The target was 5747_t:CDS:1 from Paraglomus, of which the sequence shown may be a single domain.

Target sequence: MYSTVEHVRFLSTAYTSKAYLTASAENNIIVTSSPPRQHPHDHPEVWILKPILFPIAWVGSYRIFNMSHPQHAIKASDCSRMGINITLAPYNEETDSRNPEFVWKLQTIADSRMLVRPIVAWNLNWSVPGNGKYPDPARVILWEHLGGFGNETWVIEHTTPKVICS

Starting minibinder sequence: SSEDEAKDALVEAIEIVGALSEAIDELRERRRRRGSGGSSEEEEALLAALEREFRARQRRLQRALRRWKRAQQ

Folding the sequences together gives this model.
């Protein structure tokens, strides 16, 4: 039974430096080693994993919200086409709780690395596009799973959200 | 209701695609464990057939998703 919300960073294995999945705006997602911060408590690289509890057929999957944009979740819009950017979209529980485009499977592979796959298109996963070199910042797309290369795999780093101390 | 029927069809389509993906992943892992020790024509043929079925079912899933979205009006 999955009932615990988790706060995480997604470390891309495409880079030798630490580069994280980051909300660059309320509607845009990048990978960068320098997450932008307008305020000291901005955590655009911290994500909130909310496990699916219903329908039972989707249990084991997650909705993924952003710490700096908590009303927005990662969406696999138009996932029938490779090369589409993953996006951060407004999430309304009443209308979107039944929309599977917001639902992601985290699949562990060797060395604690993970693939992140949309349940509406399991042949695809999050990928950093590039020809052997990856820019910083980089966009993140849905692309056909290629066997666990570094540009398609992620390491989950669990974190506790910082609280303003008195 | 028509919305409930569309939702049930979508949930089923996702389950079928997921099951095919898991079967494909298992066969690919078995092939990896075999490495240079040998090949299995039967398993390669099965893998190819499952990959074809997966693509067909993925297309059907996309149609079911569009149907469900239209029923939400």
């Amino acid at each position: 039974m999955y009932s615990t919300v988790e706060h995480v960073r997604f470390l891309s294995t495409a880079y030798t430096s630490k580069a994280y999945l980051t909300a660059s705006a309320e509607n845009n997602i990048i990978v960068t080693s320098s997450p932008p911060r307008q305020h000291p408590h901005d955590h655009p690289e911290v994500w909130i994993l909310k496990p699916i509890l219903f329908p039972i057929a989707w249990v084991g999957s997650y909705r993924i919200f952003n710490m700096s944009h908590p009303q927005h979740a990662i969406k696999a819009s138009d996932c029938s086409r490779m090369g589409i950017n993953i996006t951060l979209a407004p999430y309304n529980e009443e209308t979107d709780s039944r929309n599977p485009e917001f639902v992601w499977k985290l699949q562990t592979i060797a060395d604690s690395r993970m693939l992140v796959r949309p349940i509406v298109a399991w042949n695809l996963n999050w990928s950093v596009p590039g020809n052997g070199k990856y820019p910083d910042p980089a966009r993140v797309i849905l692309w056909e799973h290629l066997g666990g290369f570094g540009n398609e795999t992620w390491v989950i780093e669990h974190t506790t959200p910082k609280v303003i101390c008195s | 209701s028509s919305e409930d029927e569309a939702k049930d069809a979508l949930v089923e389509a996702i389950e079928i695609v997921g099951a095919l993906s898991e079967a494909i992943d298992e066969l690919r892992e078995r092939r990896r464990r075999r490495g240079s020790g040998g090949s299995s024509e039967e398993e390669e043929a099965l893998l190819a057939a499952l990959e074809r079925e997966f693509r067909a079912r993925q297309r059907r899933l996309q149609r079911a998703l569009r149907r469900w979205k239209r029923a939400q009006q």

All structures and outcomes described here were computed rather than measured, and may not reflect real binding.

The p.Leu65Phe variant was predicted to associate with the target less readily than the current lead, which was the starting design. Leu65, on the binder's second helix, had rested against Glu101 and Val120 in the target's loops. With phenylalanine there, the binder could not be placed reliably, perhaps because a rigid ring fitted poorly where a branched aliphatic chain had sat.

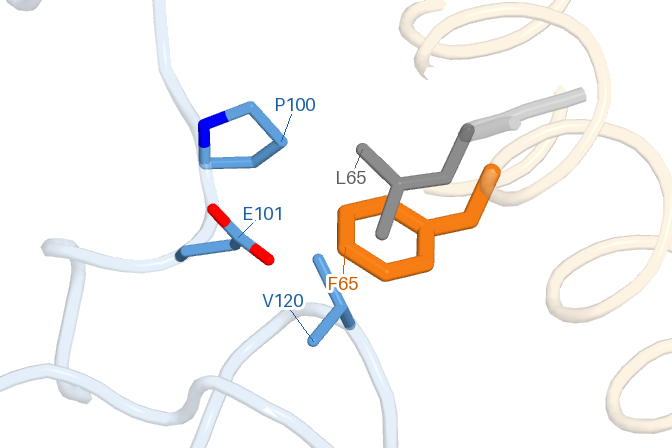
Close-up of p.Leu65Phe with target Pro100, Glu101 and Val120, showing the old side chain in gray, the new one in orange and the target's residues in blue. Dashes in these pictures mark polar contacts in a single prediction; some don't hold up in repeat predictions, and the text doesn't count them.

The takeaway for p.Gly18Thr/p.Gln62Val was that predicted binding deteriorated. Gly18, on the first helix, had made no consistent contact, whereas Gln62, on the second, had touched target Ser80 and hydrogen-bonded to the backbone of Val120. Valine cannot form that side-chain bond, and both new residues are β-branched, which helices tend to disfavor. The modelled complex was uncertain, and neither mutation could be blamed individually.

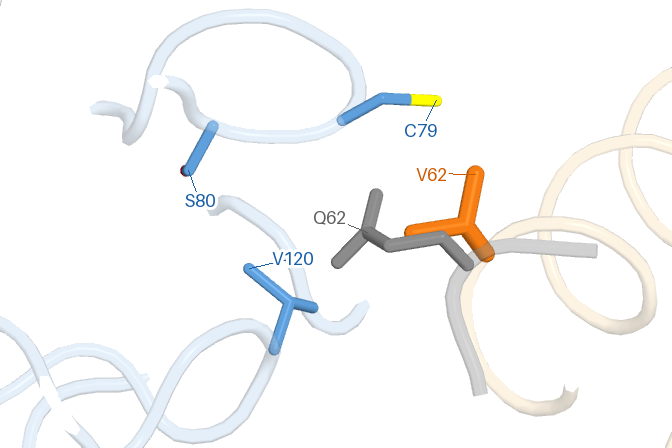
The p.Gln62Val mutation with target Cys79, Ser80 and Val120.

With the current lead as the baseline, p.Gln62His left predicted affinity about the same. Histidine gave up the hydrogen bond to target Val120 but lay against Cys79 and Ser80, while binder Glu22 gained a contact with Trp122. The bond therefore seemed dispensable, at least when other contacts took its place. The mutation was not carried forward.

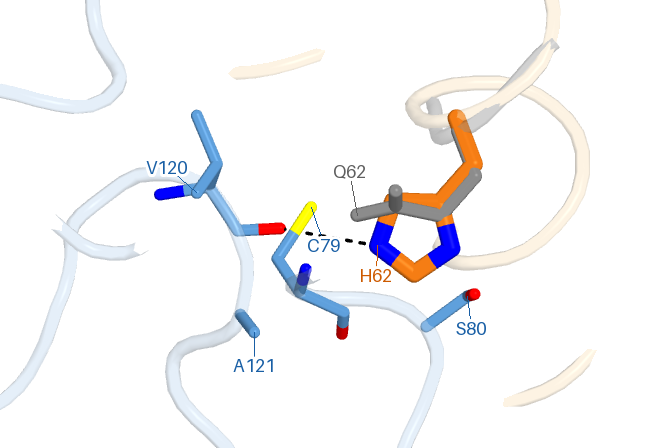
The p.Gln62His mutation with target Cys79, Ser80, Val120 and Ala121.

For p.Leu65Met/p.Trp68Tyr, predicted affinity was diminished relative to the current lead. Binder Trp68 had lain against target Arg98 and Asn99, one helical turn from the contact of Leu65 with Glu101 and Val120. The variant had no dependable binding geometry. A more flexible chain at 65 or a smaller ring at 68 might have loosened this patch, but their effects could not be separated.

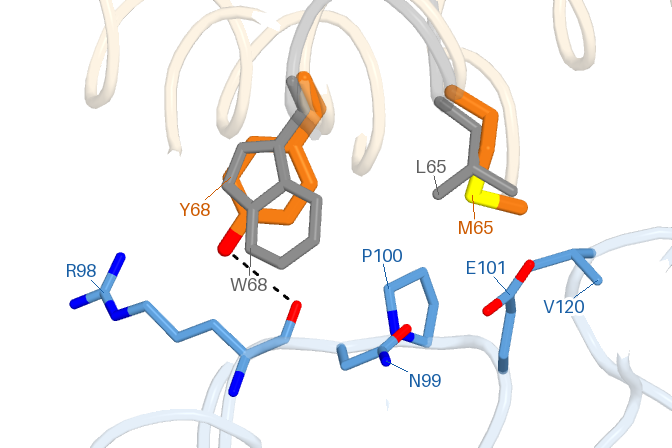
The p.Leu65Met/p.Trp68Tyr mutations with target Arg98 to Glu101 and Val120.

The p.Leu10Phe/p.Gln62Glu variant was expected to associate less readily than the current lead. Leu10, on the binder's first helix, had covered target Pro100, and phenylalanine added bulk there. Glutamate at 62 lacked the amide group that could donate a hydrogen bond to the Val120 backbone, and it introduced a negative charge. Either change might explain why no clear arrangement of the complex emerged.

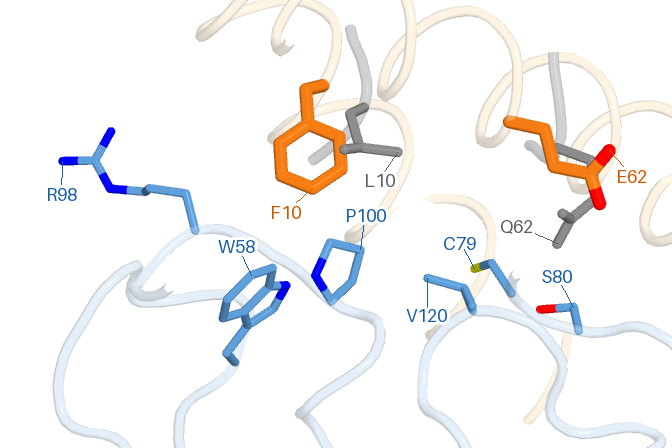
The p.Leu10Phe/p.Gln62Glu mutations with target Trp58, Cys79, Ser80, Arg98, Pro100 and Val120.

For p.Leu65Gln, the conclusion was that modelled binding deteriorated. Glutamine is close to leucine in size, but it brought a polar amide to the position that had met target Val120 and Glu101. The binder's placement became uncertain, suggesting that this site preferred a nonpolar surface.

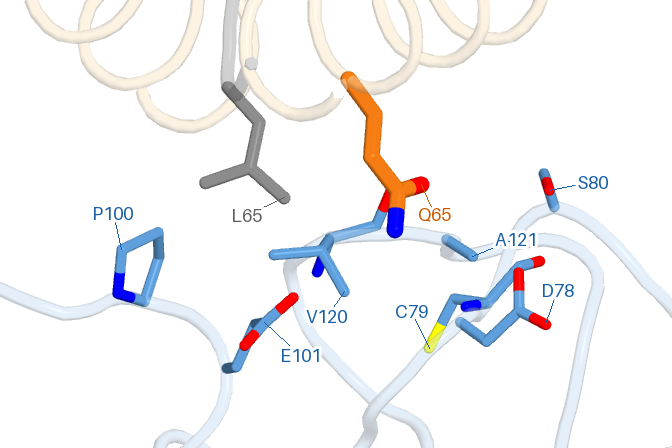
The p.Leu65Gln mutation with target Asp78 to Ser80, Pro100, Glu101, Val120 and Ala121.

Taking the current lead as the baseline, p.Leu65Ala lowered predicted affinity. Alanine is nonpolar and suits a helix, but its methyl group was probably too short to replace leucine against target Glu101 and Val120. Again no trustworthy complex resulted. Together with the phenylalanine result, this implied that size and shape mattered as well as hydrophobicity.

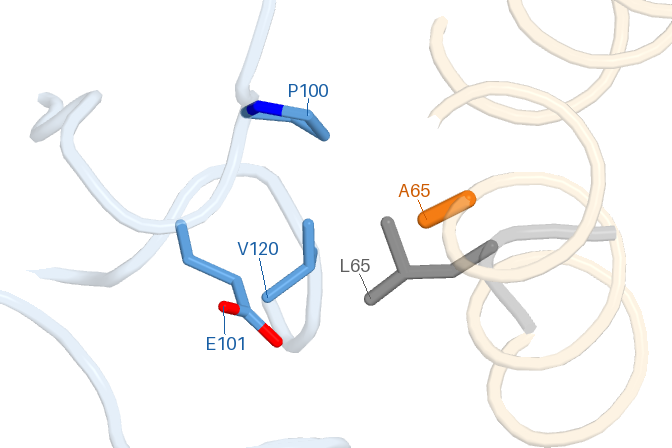
The p.Leu65Ala mutation with target Pro100, Glu101 and Val120.

For p.Glu15Phe, predicted affinity remained about that of the current lead. Glu15, on the binder's first helix, had touched Ala57 in a target helix, while phenylalanine found no lasting partner. The original contact apparently contributed little, and the mutation was not kept.

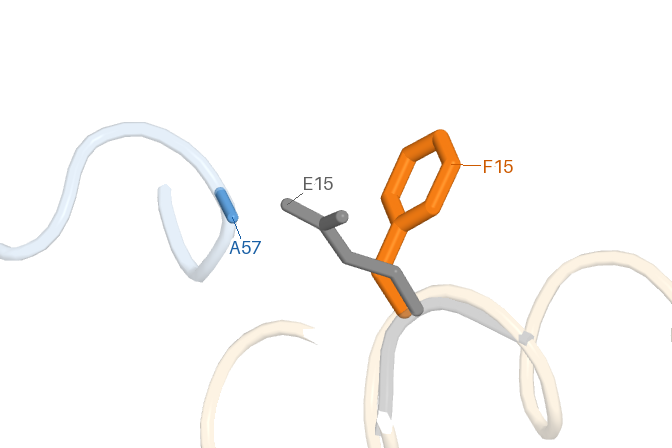
The p.Glu15Phe mutation with target Ala57.

The p.Leu61Val variant was predicted to associate about as readily as the current lead. Leu61, on the binder's second helix, had pressed against target Val120, and the shorter valine still did so. Preserving this hydrophobic contact seemed sufficient here, but the change offered no advantage and leucine stayed.

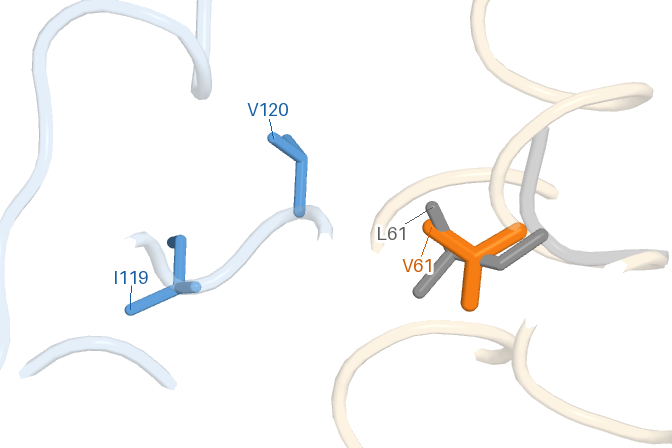
The p.Leu61Val mutation with target Ile119 and Val120.

The takeaway for p.Ser21Met/p.Glu42Gly was that predicted binding improved. Ser21, on the first helix, had touched target Trp122, and the longer methionine reached both Trp122 and Asn123. Position 42, on the second helix, had no regular target contact before or after. Elsewhere, binder Glu22 gained a contact with Trp122, Phe54 lost its own with that residue, and Gln62 parted from Ser80.

Methionine's flexible, nonpolar chain suits a tryptophan ring, making it a plausible source of the gain, although it was not tested alone. Both mutations were carried forward in the new lead.

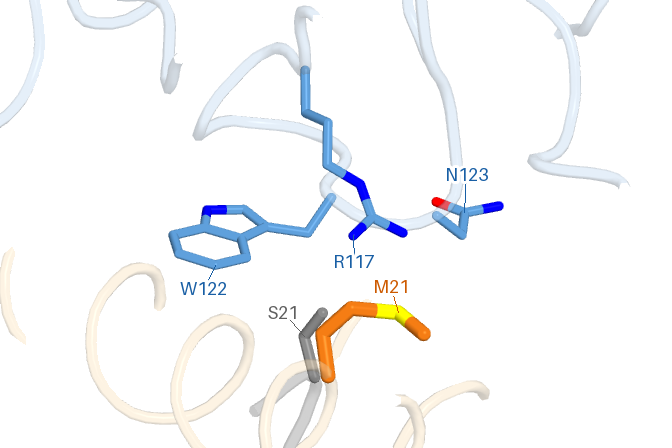
The p.Ser21Met mutation with target Arg117, Trp122 and Asn123.

With the current lead as the baseline, p.Leu65Glu sharply lowered predicted affinity. In this lead, Leu65 had contacted target Pro100, Glu101 and Val120. Glutamate would have put a carboxylate beside nonpolar side chains and near the like-charged Glu101, and the binder could not be positioned with confidence. Since the uncharged replacements had also fared worse, repulsion probably only added to the loss of leucine's fit.

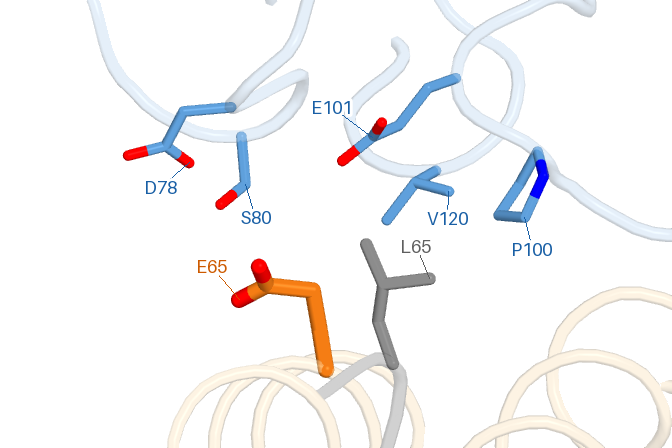
The p.Leu65Glu mutation with target Asp78, Ser80, Pro100, Glu101 and Val120.

For p.Leu61Arg, expected affinity was greatly diminished relative to the current lead. A long, charged side chain replaced the binder's hydrophobic contact with target Val120, and no reliable complex was obtained. Arginine was probably hard to accommodate there, as burying its charge without a partner is costly.

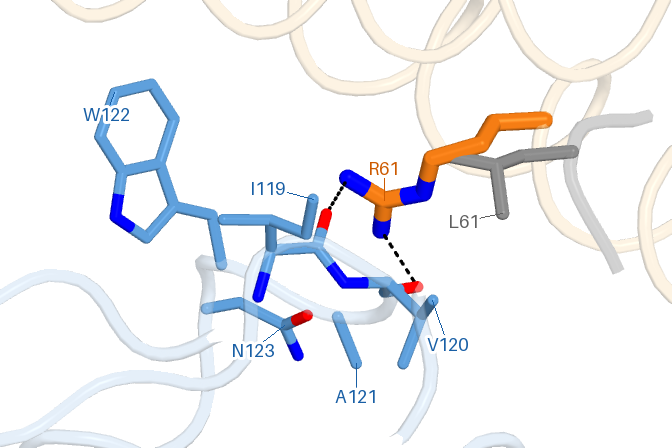
The p.Leu61Arg mutation with target Ile119 to Asn123.

The p.Ile14Val variant was modelled as associating about as readily as the current lead. On the binder's first helix, valine kept isoleucine's contacts with target Trp58, Pro100 and Ile119, so this hydrophobic patch appeared to tolerate a slightly smaller residue. Binder Val11 gained a contact with Pro55, while binder Lys69 came close to the like-charged target Lys75. Isoleucine was retained.

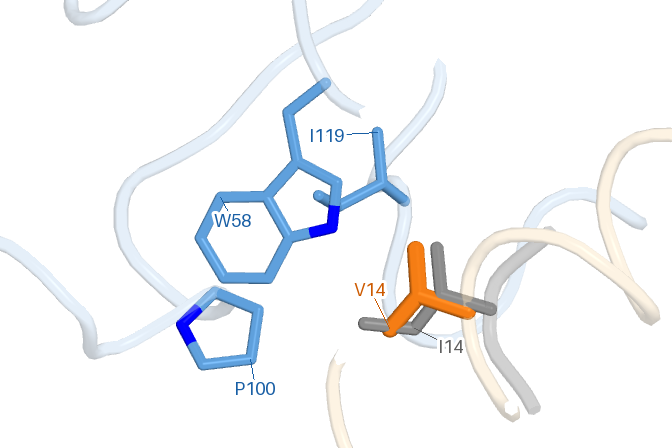
The p.Ile14Val mutation with target Trp58, Pro100 and Ile119.

For p.Gln58Tyr/p.Gln62Tyr, the conclusion was that predicted binding deteriorated severely. Both binder glutamines, a turn apart on the second helix, had hydrogen-bonded to the backbone of target Val120, and Gln58 had also touched Ala121. The variant's binding mode was unresolved. Bulky tyrosines might have crowded the loop while removing those bonds, but the share of each mutation was unknown.

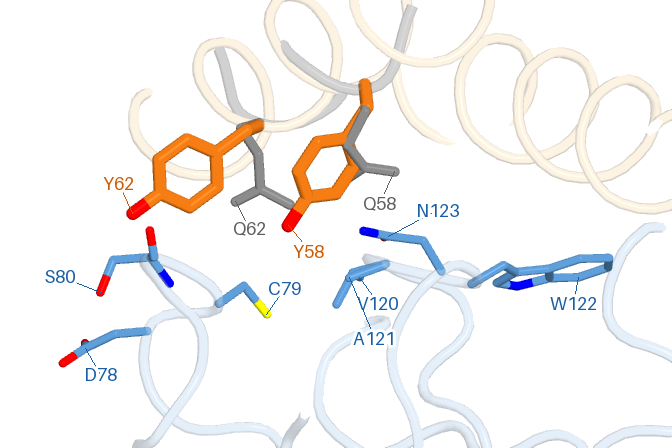
The p.Gln58Tyr/p.Gln62Tyr mutations with target Asp78 to Ser80 and Val120 to Asn123.

Against the current lead as the baseline, p.Phe54Tyr raised predicted affinity. Phe54, on the binder's second helix, had rested on target Asn123. Tyrosine kept that contact and added hydrogen bonds to the backbone of Trp122 and Asn123 and to the Asn123 side chain, while binder Gln62 regained its contact with Ser80. The hydroxyl probably helped by satisfying polar groups of the loop without sacrificing the ring's fit. This variant became the current lead.

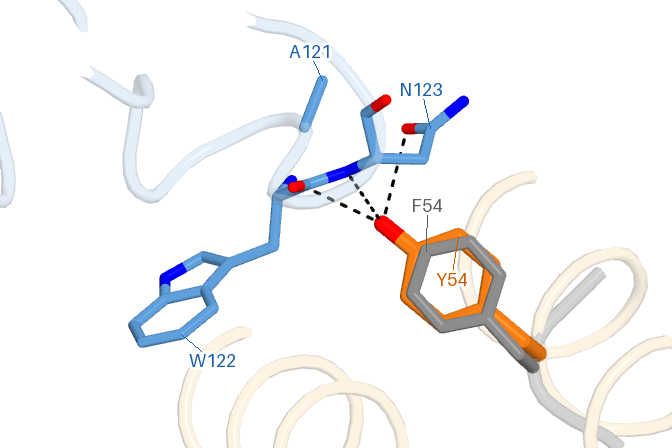
The p.Phe54Tyr mutation with target Ala121, Trp122 and Asn123.

For p.Leu61Ile, predicted affinity was greatly diminished relative to the current lead. Isoleucine only grazed target Val120, against which leucine had been seated. Binder Gln62 also lost its contact with Ser80, and Trp68 its contact with Arg98, hinting that the second helix had shifted. Branching near the backbone could not by itself explain this, because valine shares that feature and had been tolerated, albeit in an earlier lead. The contacts left the size of the loss unexplained.

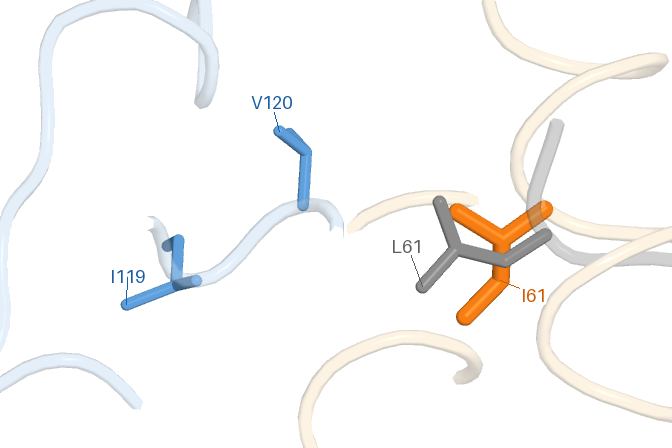
The p.Leu61Ile mutation with target Ile119 and Val120.

The p.Lys7His variant was predicted to associate far more readily than the current lead. Lys7, on the binder's first helix, had lain against target Arg98, pairing like charges. Histidine kept the contact and hydrogen-bonded to both the backbone and the side chain of Arg98. Binder Asp4 also gained a salt bridge with Arg98 and Gln72 a hydrogen bond to the Thr95 backbone, while Gln62 lost its contact with Ser80.

A mostly neutral ring that can donate and accept hydrogen bonds probably suited the arginine better than another positive charge did. The mutation was kept.

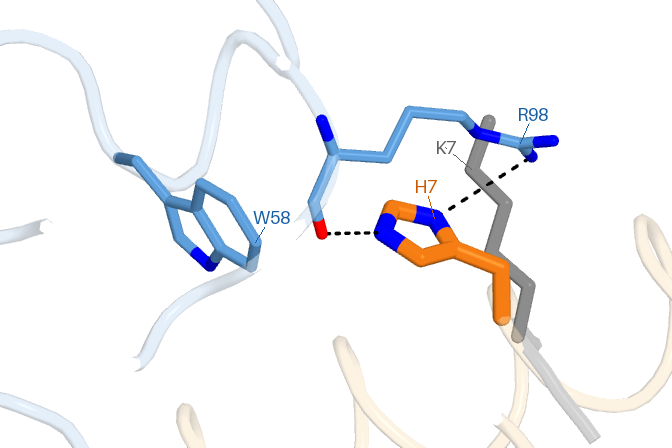
The p.Lys7His mutation with target Trp58 and Arg98.

The best design overall carried p.Lys7His/p.Ser21Met/p.Glu42Gly/p.Phe54Tyr. It was predicted to bind far better than the starting design, and its interface was modelled with confidence.

Final minibinder sequence: SSEDEAHDALVEAIEIVGALMEAIDELRERRRRRGSGGSSEGEEALLAALEREYRARQRRLQRALRRWKRAQQ

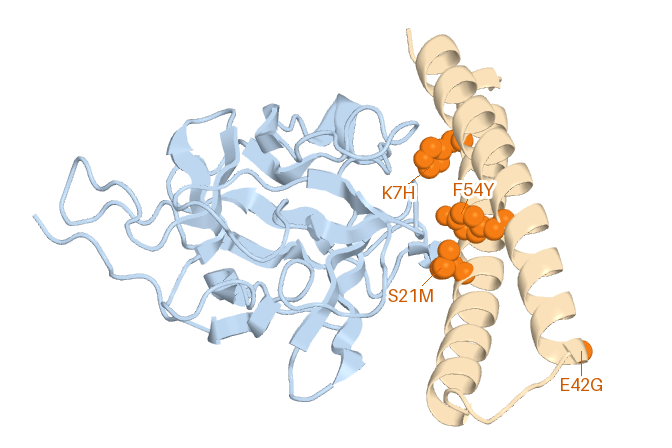
The whole final complex, with the target in pale blue, the binder in pale orange and the side chains that differ from the start as orange spheres.

Overall, the predictions favored a hydrophobic center in which binder Leu10, Val11, Ile14, Leu61 and Leu65 covered target Trp58, Pro100, Ile119 and Val120. Leucine was preferred over every alternative tried at 65. Position 61 accepted leucine or valine, and position 14 isoleucine or valine.

Around that center, the predictions favored side chains matched to the target's loops. Near target Arg98, these were histidine at binder position 7, acidic residues at 3 and 4, and tryptophan at 68. Near Trp122 and Asn123, they were tyrosine at 54, offering both a ring and a hydroxyl, and probably methionine at 21. Binder Gln58 and Gln62 bonded to the Val120 backbone, although histidine was tolerated at 62. Salt bridges from binder Asp25 to Arg117 and from Lys69 to Glu101 were present but never tested by mutation.

The predictions argued against replacing binder Leu65, putting arginine or isoleucine at 61, introducing tyrosines at 58 and 62 together, and leaving a lysine at 7 beside the target's Arg98.